Designing a minibinder against an RNA 2',3'-cyclic phosphodiesterase

How can a small protein hold on to a surface where arginines and lysines lie among aromatic rings and exposed backbone? Charged and polar groups give up water when they are covered, and a binder has to repay that cost while also fitting against the rings. This was the problem posed by our target, an RNA 2',3'-cyclic phosphodiesterase from Bacillota.

The target had this sequence: MRTFIAINFNQDVKNRLLSIEKSLKSMSEKGRFTSRDNLHMTLIFLGEIAEDRVKLAQLCVKNITAPKFLMVVNRLGRFKRPDGDIYWVGIETNTILSSIYNQLYNNLSSYDFYIKDSEYVPHLTLARDYVIKDEEALEKYKEEFEKINIQVESIQLMKSEMIDNKLTYTVLYTKDLDTI

The starting minibinder had this one: MFTKKEVEEIFKKKGMDLKQFFDDFYVPSESSPNTIDAKDFIHQLRNYSKNAKFFRKFALVVEKFEKEKPTISLDEVVKLYNSEEFKELKKEI

Predicted starting complex, target first:
Amino acid sequence: MRTFIAINFNQDVKNRLLSIEKSLKSMSEKGRFTSRDNLHMTLIFLGEIAEDRVKLAQLCVKNITAPKFLMVVNRLGRFKRPDGDIYWVGIETNTILSSIYNQLYNNLSSYDFYIKDSEYVPHLTLARDYVIKDEEALEKYKEEFEKINIQVESIQLMKSEMIDNKLTYTVLYTKDLDTI
Amino acid sequence: MFTKKEVEEIFKKKGMDLKQFFDDFYVPSESSPNTIDAKDFIHQLRNYSKNAKFFRKFALVVEKFEKEKPTISLDEVVKLYNSEEFKELKKEI
């Protein structure tokens, strides 16, 4: 079972993100854009795990302790690549988010889940295989980038599967964050 | 010799979308574009329960590759799929 842990968004936040995608599309010759249903921010990508370990991953998510918090999307970034660029939005440094990641990392590692040893850089991928048409418009857009405030109230354990050649994400478990 | 698209379709039919896996599993860096950690890839191949013999046999080929190079691209996965070593291992599936 292919799994990851993520923050999902309400429809208003998704509308804001899709508006960014629309602007990116207008400046592009081509690109592959993240669908509304697949918009999320990954905390930890577990990949393929055995089905009998899914309950253990769920326990690791259940056992985090963190308050609800405000997360700020504050920038548009790009990785230039020969085969097409990747466009993403970045997250302003947030200590509660870092704490959630570190607790998840430690809980999962204590049960021998494999997790990448690289630095966690919170972001959302909006476009892949992207070919820029208007570099000047992009630079102006990045300079004028409007921040998005996202109230984070829960995190989810997610299943990733291909259903009828469509990438589909299913919520396996929701951990509600604490009210202060 | 299988093309890149044919290898991607073979893996997808067995339960692993290679393009999606490379997109999701590792955030690309400017220093190592289009590659992932080969140990990470080996670990994921070994965790498949469906078609486990196929994925574990392919993991053996990737392990040999990893001894020489710590990162792997999608093009290198296609090359390993077409290798004589993996052709021999496939006969045992």

All structures and effects on binding were computed, and none was measured. Each design was compared with its parent, the best design up to that point.

We begin with N34W, in a binder loop, which left the modelled interface about as good as before. The asparagine had rested against target R81 and hydrogen-bonded to it. Tryptophan also rested there, with a hydrogen bond involving backbone, so the larger ring found no new partner.

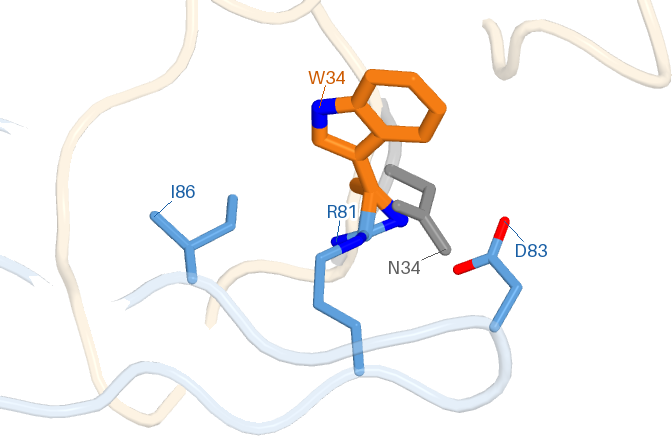
N34W is shown near target R81, D83 and I86, with the old side chain gray, the new one orange and target residues blue. Here and below, any dashes link polar atoms that lie close in one sampled model; the discussion ignores those that don't recur across predictions.

D17V+P33S made no appreciable difference to predicted binding. Neither loop residue had held a steady contact, and the replacements only grazed the target, valine at M162 and serine at K80 and P82. A backbone hydrogen bond to target K116 passed from binder F25 to Y26.

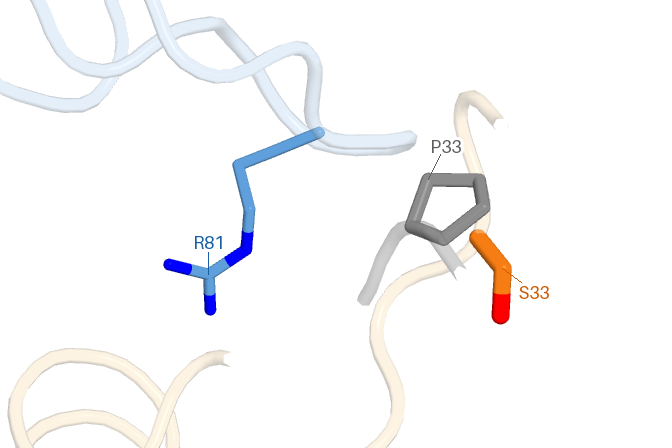
P33S is shown with target R81.

With D24I, in helix 2, the modelled interface deteriorated. The aspartate had formed a salt bridge with target R2 and lain against target F45. Isoleucine brought a branched, nonpolar group to that spot, and the binder could no longer be placed reliably.

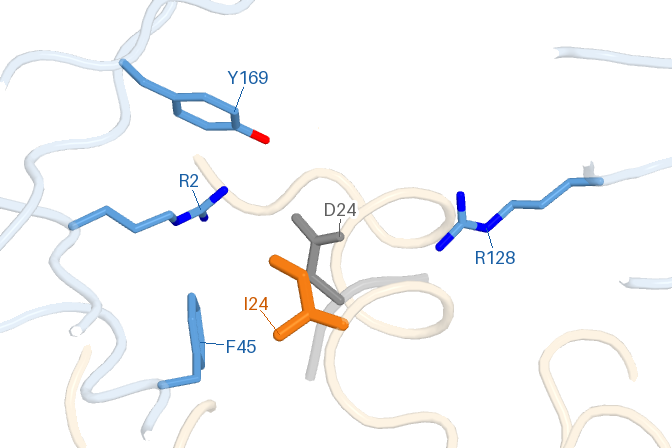
D24I is shown among target R2, F45, R128 and Y169.

F21E, in the same helix, was predicted to strengthen binding. Phenylalanine had merely brushed target R2, whereas glutamate formed a salt bridge with it, and binder Y48 gained a hydrogen bond to the same arginine. A carboxylate apparently suited this positive group better than a ring did. This design became the parent.

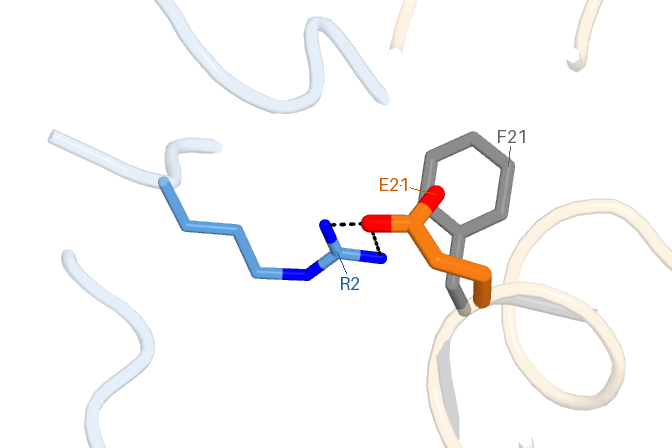
F21E is shown beside target R2.

D23S, also in helix 2, weakened predicted binding. The aspartate had paired with both R32 and R128 of the target, and with serine the binding geometry became uncertain. A short, neutral hydroxyl was probably a poor substitute for a charge shared between arginines.

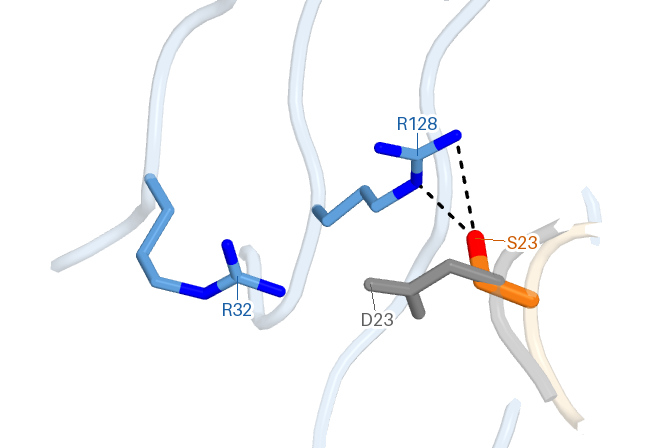
D23S is shown with target R32 and R128.

After D24N, predicted binding was essentially unchanged. Asparagine gave up the salt bridge to target R2 but stayed against target F45. Among other shifts, binder S49 gained a hydrogen bond to target E48, while binder D23 lost its bridge to target R32. The charge at position 24 therefore seemed dispensable, perhaps because binder E21 now also served R2.

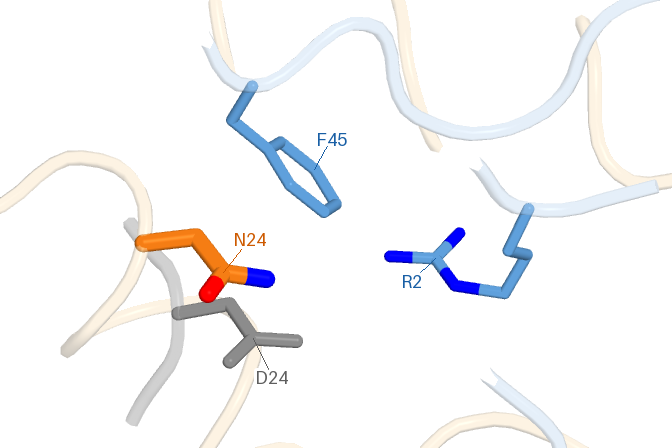
D24N is shown with target R2 and F45.

The pair D17N+E21A made the modelled interface deteriorate, leaving no dependable placement. Binder D17 had lacked a steady partner, so losing the bridge from E21 to target R2 was the likelier cause. However, the starting design had docked without that bridge, and neither mutation was tried alone.

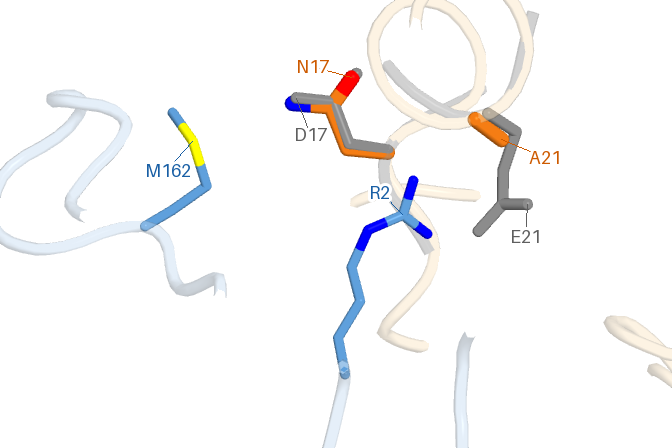
E21A and D17N are shown with target R2 and M162.

S31T was neutral for predicted binding. This binder loop position made no lasting contact with the target, with or without the extra methyl group.

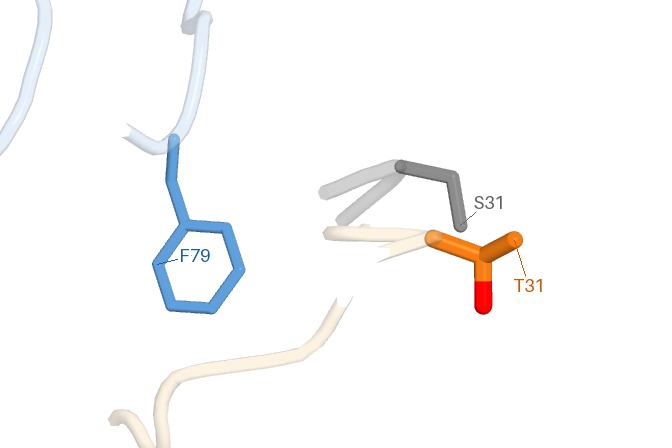
S31T is shown near target F79.

With F25M+S32L, the modelled interface held level. Methionine in helix 2 kept the contact with target F45 and added a backbone hydrogen bond to target K116. In the loop, leucine hardly reached target F79, where serine had nestled, but binder E30 and P33 settled against that ring and V27 against target V121. Gains and losses may have cancelled.

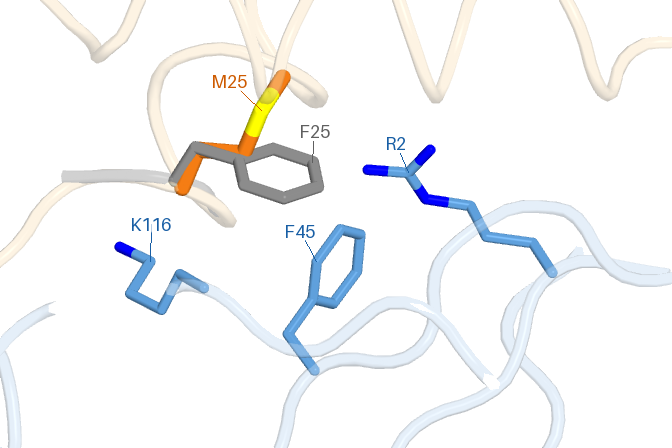
F25M is shown with target R2, F45 and K116.

E63K, a charge reversal in helix 4, had little effect on predicted binding. Neither side chain engaged the target steadily, and a new salt bridge between binder K39 and target D117 brought no evident benefit.

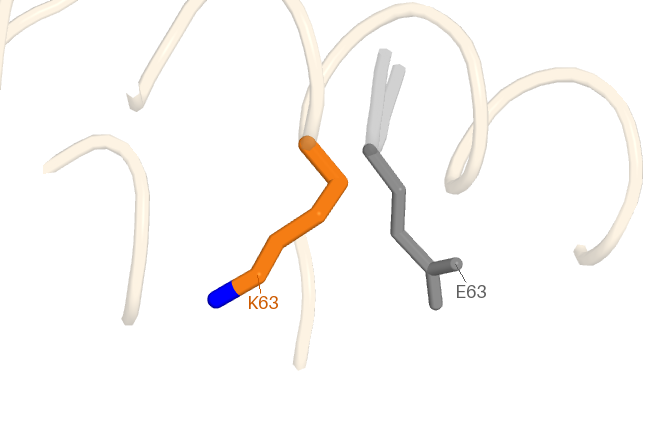
E63K is shown, with no target residue near enough to draw.

D24T was predicted to weaken binding. Where aspartate had met target R2 and F45, threonine yielded no trustworthy arrangement. Since asparagine had been tolerated, lost charge alone was an unlikely explanation. Threonine and isoleucine both branch at the beta carbon, which may have fitted this helical position badly, whereas asparagine preserved the shape of aspartate.

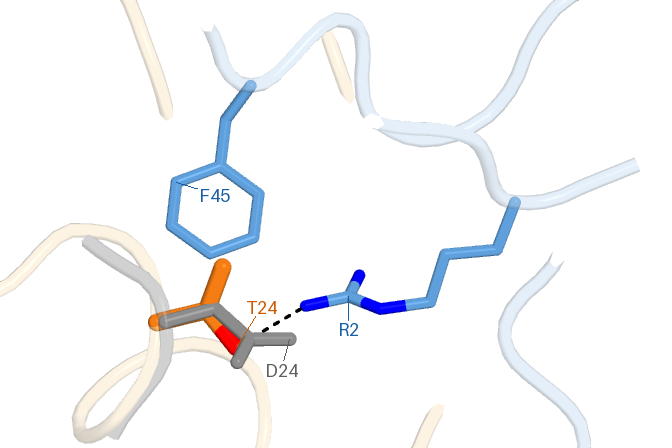
D24T is shown beside target R2 and F45.

With D40Q, in helix 3, the modelled interface improved greatly. Glutamine still leaned on target Y114 but dropped the aspartate's hydrogen bond to it. Binder D37 took up that bonding role and lay against target K116, while binder F25 reached target G47. The benefit plausibly came from this rearrangement, perhaps eased by removing a negative charge near D37. The new parent carried F21E+D40Q.

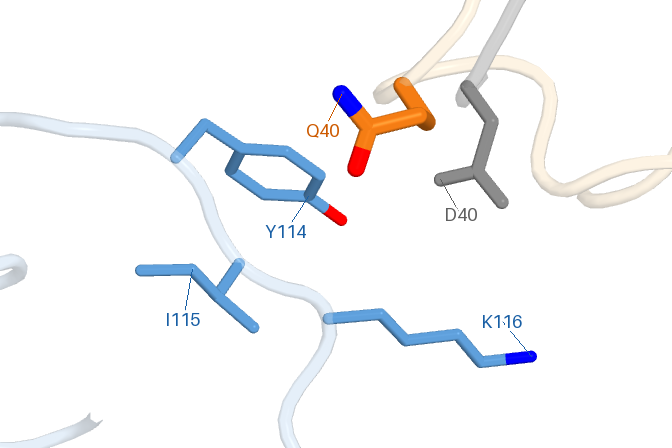
D40Q is shown with target Y114, I115 and K116.

Predicted binding weakened with E30L. Neither glutamate nor leucine at this loop position had a steady target partner, so the contacts did not explain the result.

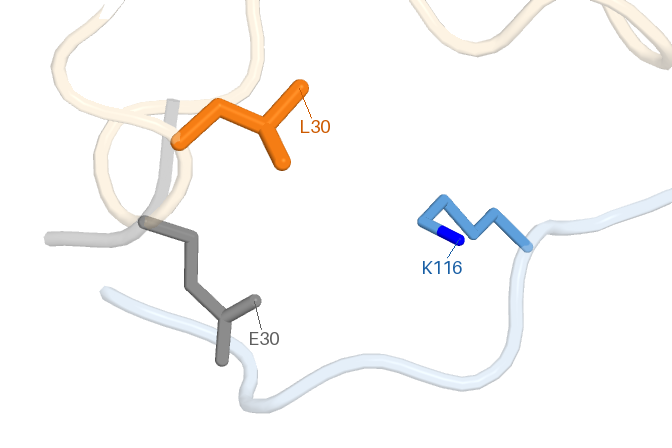
E30L is shown near target K116.

V27D+N34G, both in that loop, improved the modelled interface. Valine had made no persistent contact, but aspartate formed a salt bridge with target K116 and a hydrogen bond with target S118. Asparagine had by now only skimmed target R81, P82 and D83, whereas glycine bonded backbone to backbone with target K80, possibly helped by its flexibility. Binder Y26 and P28 also gained contacts with target H123 and V121, respectively. Both mutations entered the parent, their separate shares unresolved.

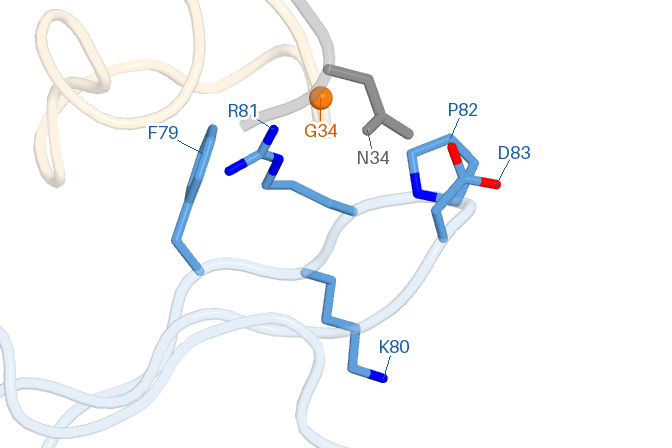
N34G is shown with target F79, K80, R81, P82 and D83.

D27M was predicted to weaken binding. Methionine lay against target K116 but made neither the salt bridge nor the bond to target S118, and binder P28 lost touch with target H123. Because G34 remained, this suggested that the aspartate's polar contacts mattered in themselves.

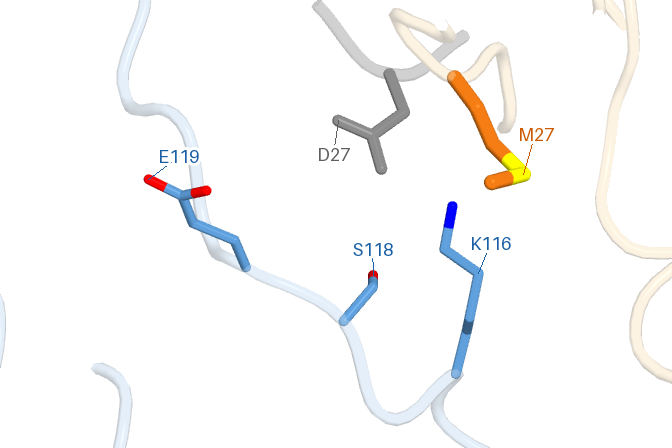
D27M is shown with target K116, S118 and E119.

The best design thus carried F21E+V27D+N34G+D40Q and was predicted to bind far more strongly than the start, with a confidently modelled interface.

Its sequence was: MFTKKEVEEIFKKKGMDLKQEFDDFYDPSESSPGTIDAKQFIHQLRNYSKNAKFFRKFALVVEKFEKEKPTISLDEVVKLYNSEEFKELKKEI

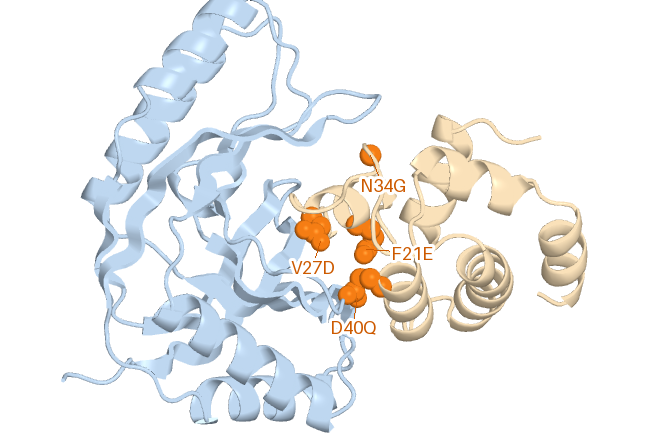
The final complex is shown with the target pale blue, the binder pale orange and side chains that differ from the start as orange spheres.

So what did this target want? The predictions favored acidic binder side chains facing its basic ones: E21 at target R2, D23 among target R32, R81 and R128, and D27 at target K116 and S118. Binder position 24 accepted aspartate or asparagine against target F45.

Nonpolar contact came from binder F25 on target F45, where methionine also seemed acceptable, and from binder Y26 and P28, never varied, around target W88 and H123. Glycine at binder position 34, tested only in company, offered backbone to target K80. Along helix 3, glutamine was strongly preferred to aspartate at position 40 beside target Y114, while binder Q44 and N47 bonded to the target's strand backbone.

The predictions argued against beta-branched residues at binder position 24, serine at 23, methionine at 27 and leucine at 30, whose glutamate eventually paired with target K116. Wherever a hydrophobic side chain alone replaced one of the binder's acids, the modelled interface deteriorated.